Nanobody Design Against a Streptomyces Alpha Amylase C-Terminal Domain-Containing Protein

Target, from Streptomyces ipomoeae: WQDGWKCQHAWPEIMRMVAFRNATRGESVANWWDNGGDAIAFGRGSKGYVAINHESSSLSRTYQTSLPAGTYCNVQNNTTVTVNGSGQFTATLGSNTALAIYAGKSSC

Starting nanobody: QVQLQESGGGLVQAGGSLRLSCAASGNIDDDDWMGWYRQAPGKEREFVAGIMDGTPNYADSVKGRFTISRDNAKNTVYLQMNSLKPEDTAVYYCAAFLMYEIHMYWGQGTQVTVSS

The predicted pose of the binder on its target:
């Protein structure tokens, strides 16, 4: 498993997901979405949300979450995301990119 | 690397039941997502059911008829399919999403045919 750790350590986006996993541990899956193909998104209770685009083209959409309204750091690219009063945010994900936001990380 | 192997497909009469199994080998965590997609002839692959950290989620078309479960000791996910309809005829694919790799793995698929 050390070779798997070495590979995971060499991918910066994988290292950023460790903080997300720790912050959302134990929360149930909520607000699942997928396109029936290689794009998925889901929340971890009211603690986090992740969206993944493995398609060959860019994906823009409004995601539904159970997160409180506020500003969050997208730890995959160090940009900020604003969740509105309805728990929604809009994002564009390029091919083979992901977004991860979680409670307690409001600034990058 | 993770490898996924489906089993349990076959031919069944409408109204019948089947149970699909998907055994995962390799480095997969108990709370990584596992699930099922299906593809009917001439149609796009569609989500059927998924499970992460013991919490299931279902496509609307299968709610109440299909149940997903996972045996973490065997790294195996199951899809119990009840009240089968001809519209459920498809190749069923097991999938796993590994959070630490941000990568989706796919099985080779198992055929399910529901006759009228």
């Amino acid at each position: 498993w050390q070779d798997g750790w070495k590979c995971q350590h060499a991918w910066p986006e994988i290292m950023r997901m460790v903080a997300f996993r720790n912050a959302t541990r134990g929360e149930s899956v909520a607000n699942w979405w997928d396109n029936g193909g290689d794009a998925i998104a889901f929340g971890r209770g009211s603690k986090g949300y992740v969206a993944i685009n493995h398609e060959s083209s860019s994906l823009s959409r409004t995601y539904q979450t159970s997160l409180p309204a506020g500003t969050y750091c997208n730890v995959q690219n160090n940009t900020t995301v604003t969740v509105n009063g309805s728990g929604q945010f809009t994002a564009t994900l390029g091919s083979n990119t992901a977004l991860a936001i979680y409670a307690g990380k409001s600034s990058c | 690397q993770v490898q996924l192997q489906e089993s349990g497909g076959g031919l069944v009469q409408a109204g019948g039941s089947l149970r699909l199994s998907c055994a995962a080998s390799g480095n997969i965590d108990d709370d990584d997502w596992m699930g099922w997609y299906r593809q009917a002839p001439g149609k796009e692959r569609e989500f059927v059911a998924g499970i992460m950290d013991g919490t299931p989620n279902y496509a609307d078309s299968v709610k109440g008829r299909f149940t997903i479960s996972r045996d973490n000791a065997k790294n195996t996910v199951y899809l119990q399919m009840n009240s089968l309809k001809p519209e459920d005829t498809a190749v069923y694919y097991c999938a796993a999403f590994l959070m630490y790799e941000i990568h989706m793995y796919w099985g080779q698929g198992t055929q399910v045919t529901v006759s009228s």

Residues are numbered sequentially along each chain, without an antibody numbering scheme. Every structure, gain, loss and tie described here was computed rather than measured.

The target site combined a helical stretch (I14, M17, V18, F20, R21), strands (including I40, F42, R44, V50, I52, A98) and loops (including R25 to V29, W32 and H54). Initially, the binder's CDR1 paired with target R21, CDR2 lay against S28, V29, F42 and R44, and CDR3 spanned the helix and strands. Each variant was made from the best design so far, and replacements always refer to the binder.

1. F97R/I102V altered CDR3, where F97 rested on target I52, and I102 touched E13 and hydrogen-bonded through its backbone to H54. Next to the starting design, the variant was predicted to bind worse, and it was dropped. No reliable pose emerged, although placing a charge against hydrophobic I52 may have been costly.

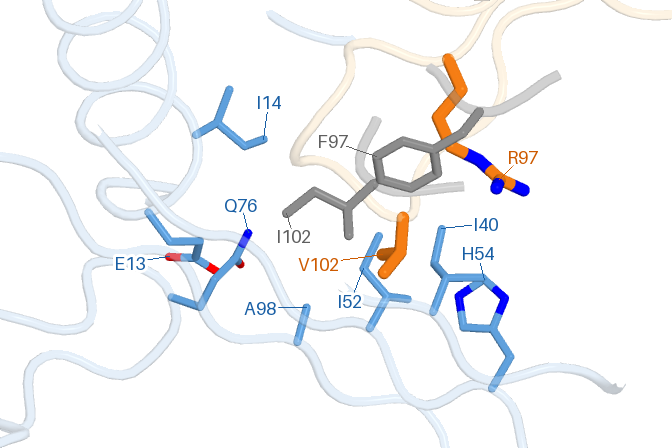
F97R/I102V near target E13, I52 and H54, with old side chains gray, new ones orange and target residues blue. These views use one predicted model apiece and draw its polar contacts as dashes; the text counts only contacts that most of the models share.

2. T55S changed a CDR2 residue lying against target S28 and V29. This was a large predicted gain and became the best design so far. Serine kept the S28 contact and hydrogen-bonded to the V29 backbone, while CDR3 picked up contacts with target F42, I52 and Q76. Removing a methyl group probably let the binder settle closer.

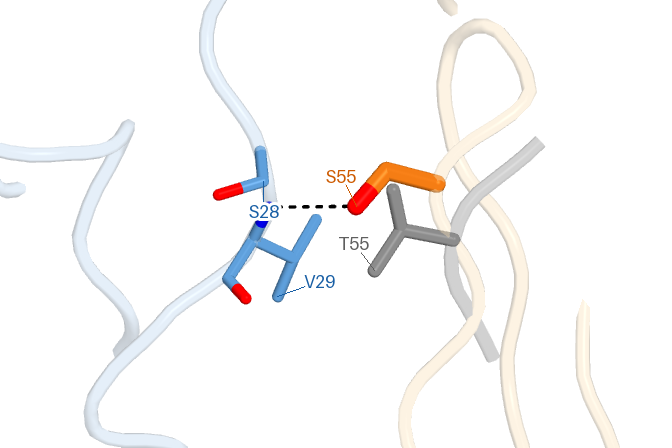
T55S beside target S28 and V29.

3. N27S/S55M/N57I/M99F spanned all three CDRs. N27 had no stable contact, S55 bonded to target V29, N57 touched V29, and M99 touched M17, F20 and F42. Predicted affinity fell sharply, and the variant was discarded. M55 lost the hydrogen bond, I57 shifted to target W32, and F99 no longer reached F42. Bulk at 55 was one plausible cause among several.

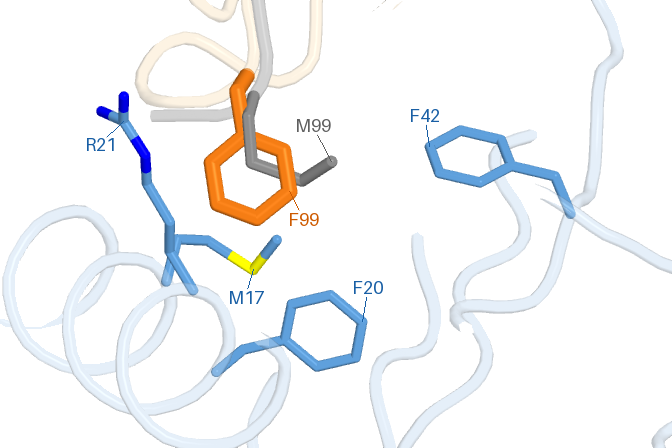
M99F among target M17, F20, R21 and F42.

4. I102L/M104L changed two CDR3 residues: I102 touched target M17, I52, Q76 and A98, and M104 touched I40. With both installed, the design was modelled as a far superior binder, and both were kept. The leucines had the same partners as their predecessors, so the contacts did not explain the gain. Leucine may simply have fitted this largely hydrophobic surface better.

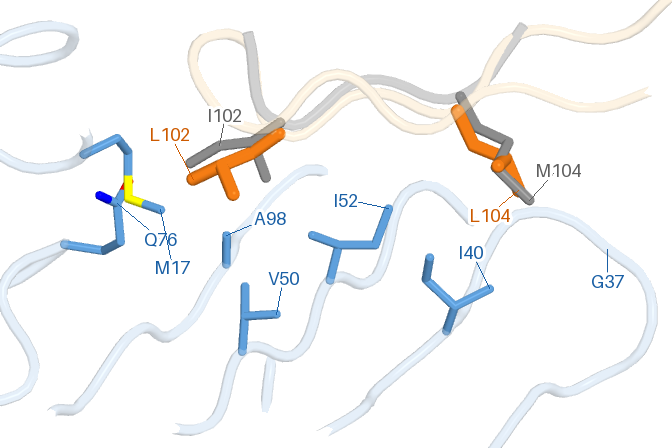
I102L/M104L against target M17, I40, I52, Q76 and A98.

5. N27H/D31P/Y100G/L102V included the noncontacting N27 and three interface residues. D31 formed salt bridges with target R21 and R25, Y100 lay on M17, V18 and R21, and L102 touched M17, I52, Q76 and A98. Introducing the set lowered predicted binding greatly, so it was rejected. P31 lost both bridges, G100 only grazed the helix, and V102 lost I52 and Q76. A new bridge from binder D32 to target R21 apparently could not compensate.

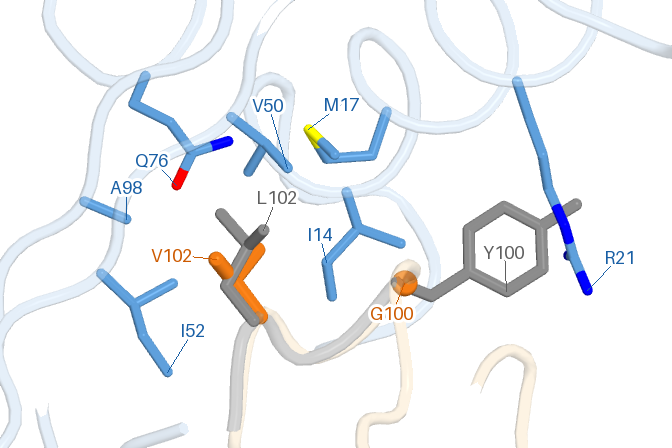
Y100G/L102V near target I14, M17, R21, I52 and Q76.

6. N27Q/D31R/F97T/M99I again changed N27 and the salt-bridging D31, along with F97, on target I40, F42 and I52, and M99, on F20. The computed verdict was strongly destabilizing for binding, and nothing was retained. R31 brought positive charge next to target R21, and T97 kept only I52. Repulsion and reduced hydrophobic coverage probably both contributed.

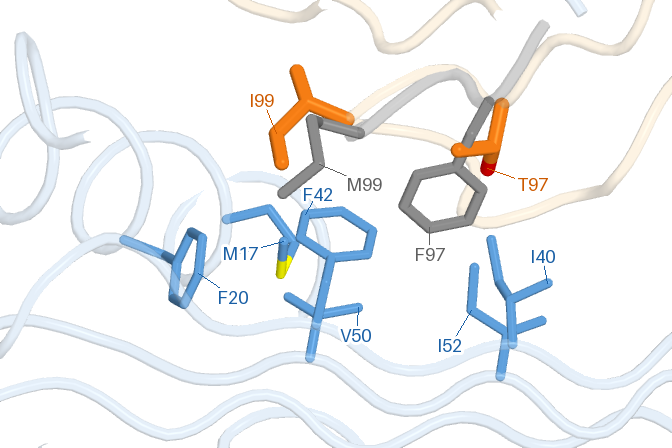
F97T/M99I near target M17, F20, I40, F42 and I52.

7. M52I/D53E/F97I/M99E altered CDR2 and CDR3. M52 touched target V29, F42 and R44, D53 paired with R44, F97 covered the strands, and M99 touched F20. The variant was predicted to bind worse than the best design so far and was set aside. E99 formed salt bridges with target R21 and R44, but I52 and I97 of the binder both lost F42, and binder S55 and L102 lost their hydrogen bonds. The new bridges may not have repaid the cost of burying a carboxylate.

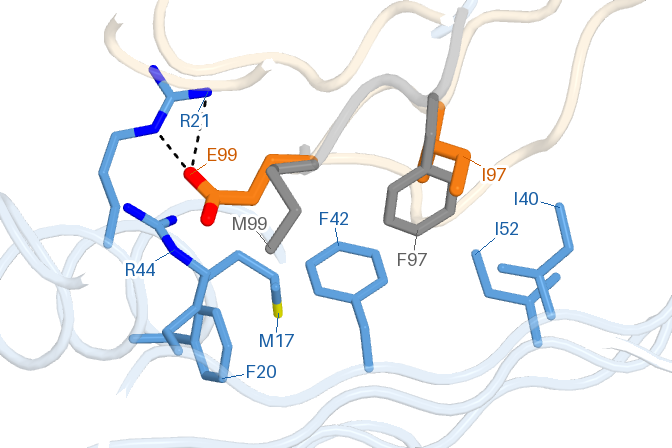
F97I/M99E near target F20, R21, I40, F42, R44 and I52.

8. F97I alone replaced the ring contacting target I40, F42 and I52. It was a predicted non-event for binding and was not adopted. Isoleucine kept I40 and I52 while losing F42, suggesting that an aliphatic side chain could do this job as well as an aromatic one.

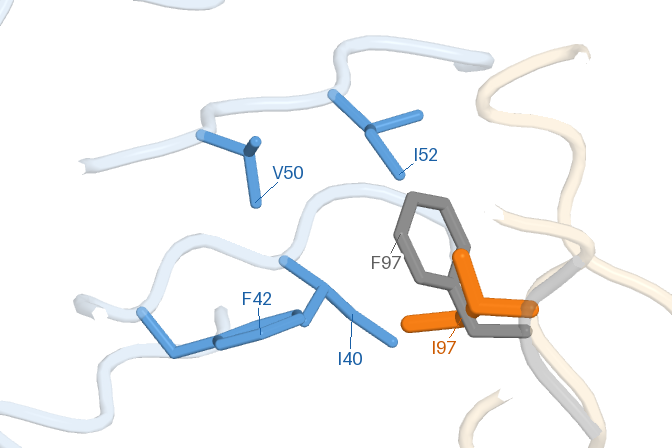
F97I beside target I40, F42, V50 and I52.

9. D53E/S55E/F97Y/Y100F changed the residues contacting target R44, the S28–V29 loop, the strands and the helix, respectively. Predicted affinity decreased greatly, and the variant was dropped. Without a trustworthy pose, no contacts could explain this, though another long side chain at 55 was a suspect.

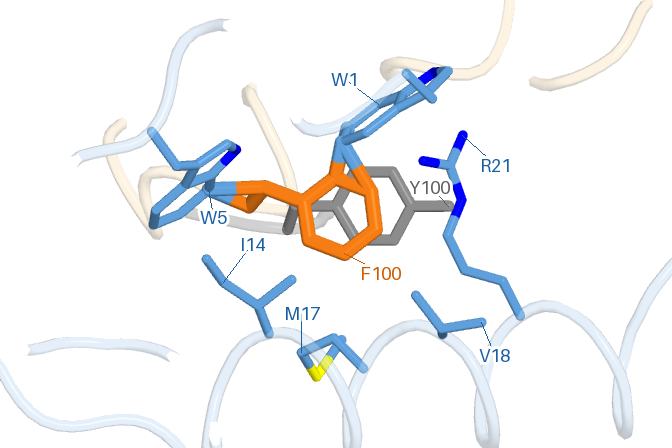
Y100F near target I14, M17, V18 and R21.

10. N27S/S55K/L102W/L104I changed the noncontacting N27, S55 on target S28 and V29, L102 on M17, I52, Q76 and A98, and L104 on I40. The result was modelled as a far inferior binder and was discarded. K55 bonded to the backbone of target G26 instead of V29, and W102 bonded to Q76 but lost I52 and the backbone bond to H54. Either side chain may have been too large.

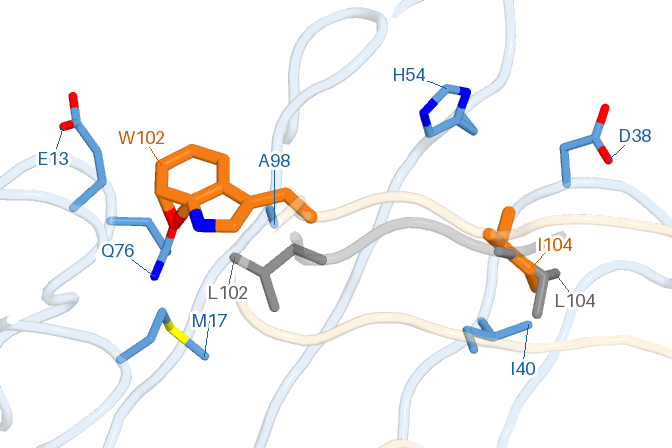
L102W/L104I near target M17, I40, H54, Q76 and A98.

11. M52I/D53E revisited the CDR2 pair, with M52 on target V29, F42 and R44, and D53 bridging to R44. Introducing it left predicted binding about the same, and it was not kept. Binder I52 lost F42, while E53 preserved the bridge and reached target R25 and G26. Since F97I was also neutral, M99E became the likeliest culprit in variant 7, though the replacements could have interacted.

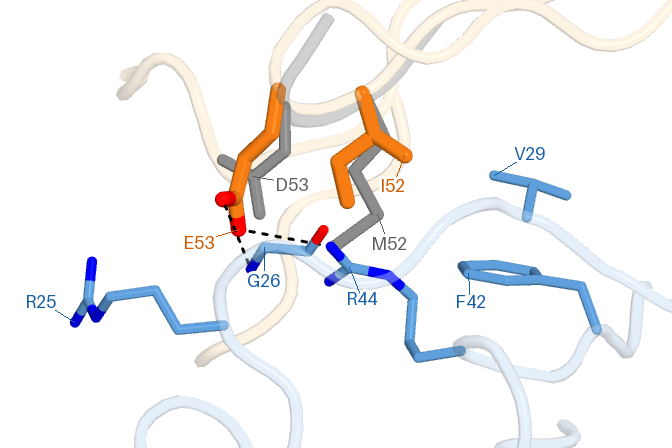
M52I/D53E near target R25, G26, V29, F42 and R44.

12. D30E/S55G/F97I/Y100L changed the noncontacting D30 in CDR1, S55 on the target's S28–V29 loop, F97 on the strands, and Y100, which lay on the helix and hydrogen-bonded to R21. The computed verdict was stabilizing, and all four were carried forward. E30 and G55 made no lasting contacts, I97 held target I40 and I52, and L100 held M17 and V18. Framework Y37 gained target W32, I40 and a hydrogen bond to D34. Smaller side chains may have allowed better seating, but no single replacement could be credited.

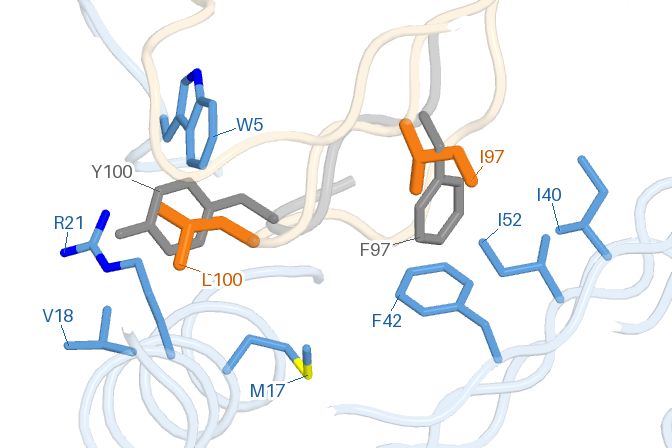
F97I/Y100L near target M17, V18, R21, I40 and I52.

13. M52L/L98F changed M52, on target V29, F42 and R44, and L98, a CDR3 residue with no stable contact. The variant was predicted to bind about equally well and was not adopted. L52 kept all three partners and F98 found none, consistent with a conservative exchange plus a change outside the interface.

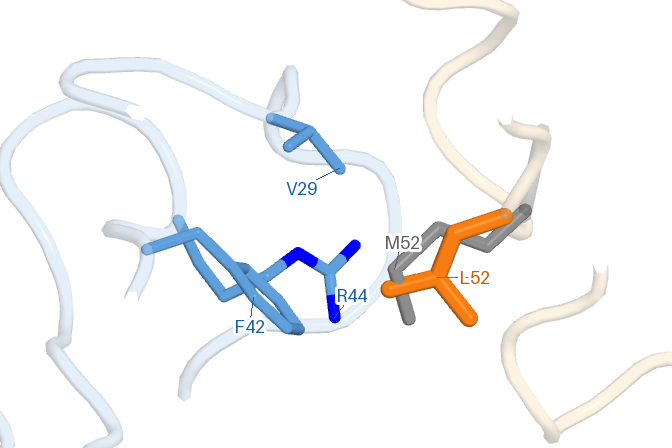
M52L against target V29, F42 and R44.

14. L98P replaced that same noncontacting leucine. It made little difference to predicted binding, and leucine stayed. Proline also lacked a partner, and the loop apparently tolerated its restricted backbone.

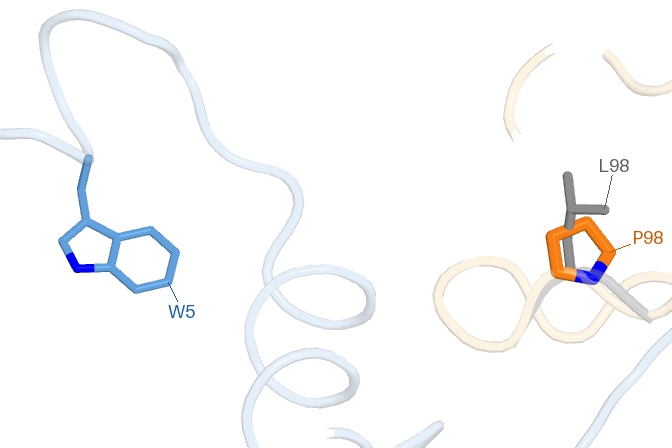
L98P with target W5.

15. D53Y/I97L changed D53, which contacted target R25, G26 and R44, and I97, on I40 and I52. Predicted affinity was essentially unaltered, and neither was kept. Y53 exchanged the R44 salt bridge for a backbone hydrogen bond, and L97 traded I40 for F42. Binder E30 gained a bridge to target R25 as D31 lost its bridge to R21, so gains and losses may have balanced.

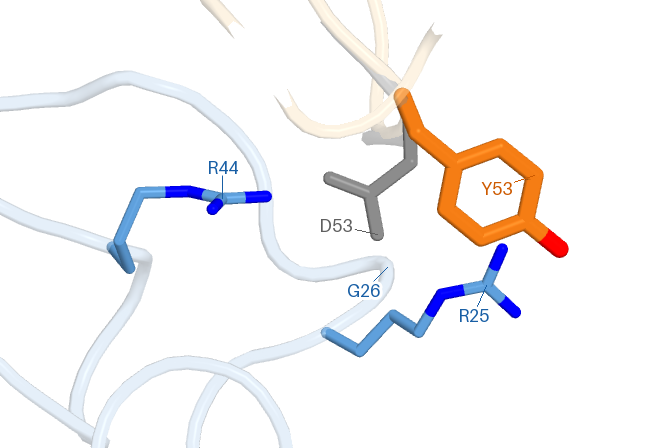
D53Y near target R25, G26 and R44.

16. W33Y changed the CDR1 residue resting on target W32. The design was modelled as a roughly equivalent binder, and tryptophan stayed. Y33 touched both V29 and W32, while binder Y37 lost target W32, D34 and I40. Either aromatic ring appeared adequate here.

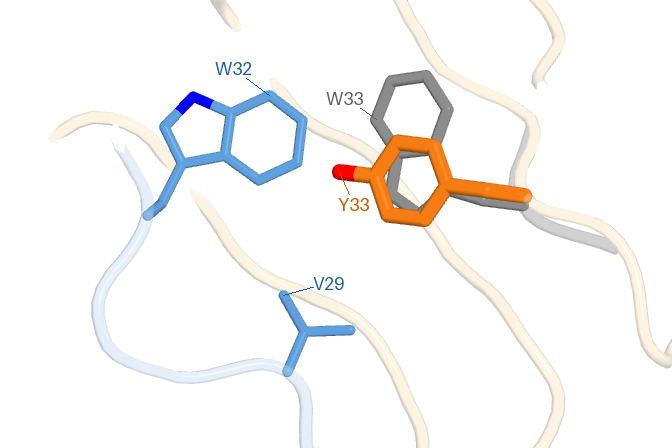
W33Y beside target V29 and W32.

The best design overall was variant 12, carrying D30E/T55G/F97I/Y100L/I102L/M104L relative to the start. It was predicted to bind far better than the starting nanobody, with a confidently modelled interface.

Final sequence: QVQLQESGGGLVQAGGSLRLSCAASGNIDEDDWMGWYRQAPGKEREFVAGIMDGGPNYADSVKGRFTISRDNAKNTVYLQMNSLKPEDTAVYYCAAILMLELHLYWGQGTQVTVSS

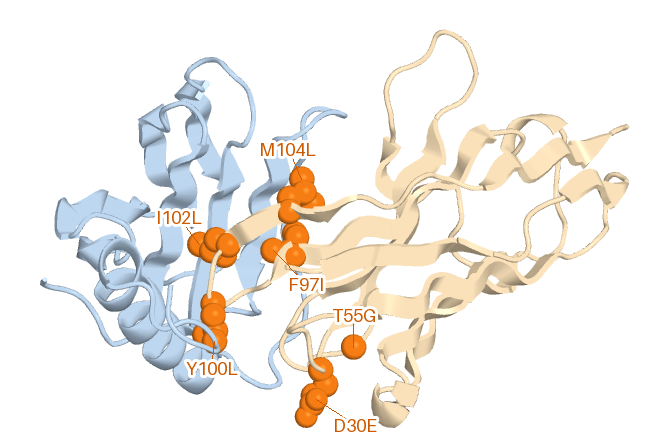
The final complex, with the target pale blue, the binder pale orange and side chains differing from the start as orange spheres.

For this target, the predictions favored medium-sized hydrophobic side chains in CDR3: isoleucine, leucine or phenylalanine at 97 against target I52, methionine at 99 near F42 and V50, leucine at 100 on M17 and V18, leucine at 102 between M17, I52 and A98, and leucine at 104 on I40. They also favored a very small residue at 55, serine or glycine, and an acidic residue at 31 facing target R21 and R25. Binder aromatics at 33, 37 and 47 covered target W32, and a hydrophobic residue at 52 lay against V29 and R44. Positions 53 and 98 appeared tolerant.

The replacements to avoid, on these predictions, were long side chains at 55, arginine or proline at 31, polar or charged residues at 97, glutamate, isoleucine or phenylalanine at 99, glycine at 100, and valine or tryptophan at 102. All appeared only in combinations, so each warning remained an inference.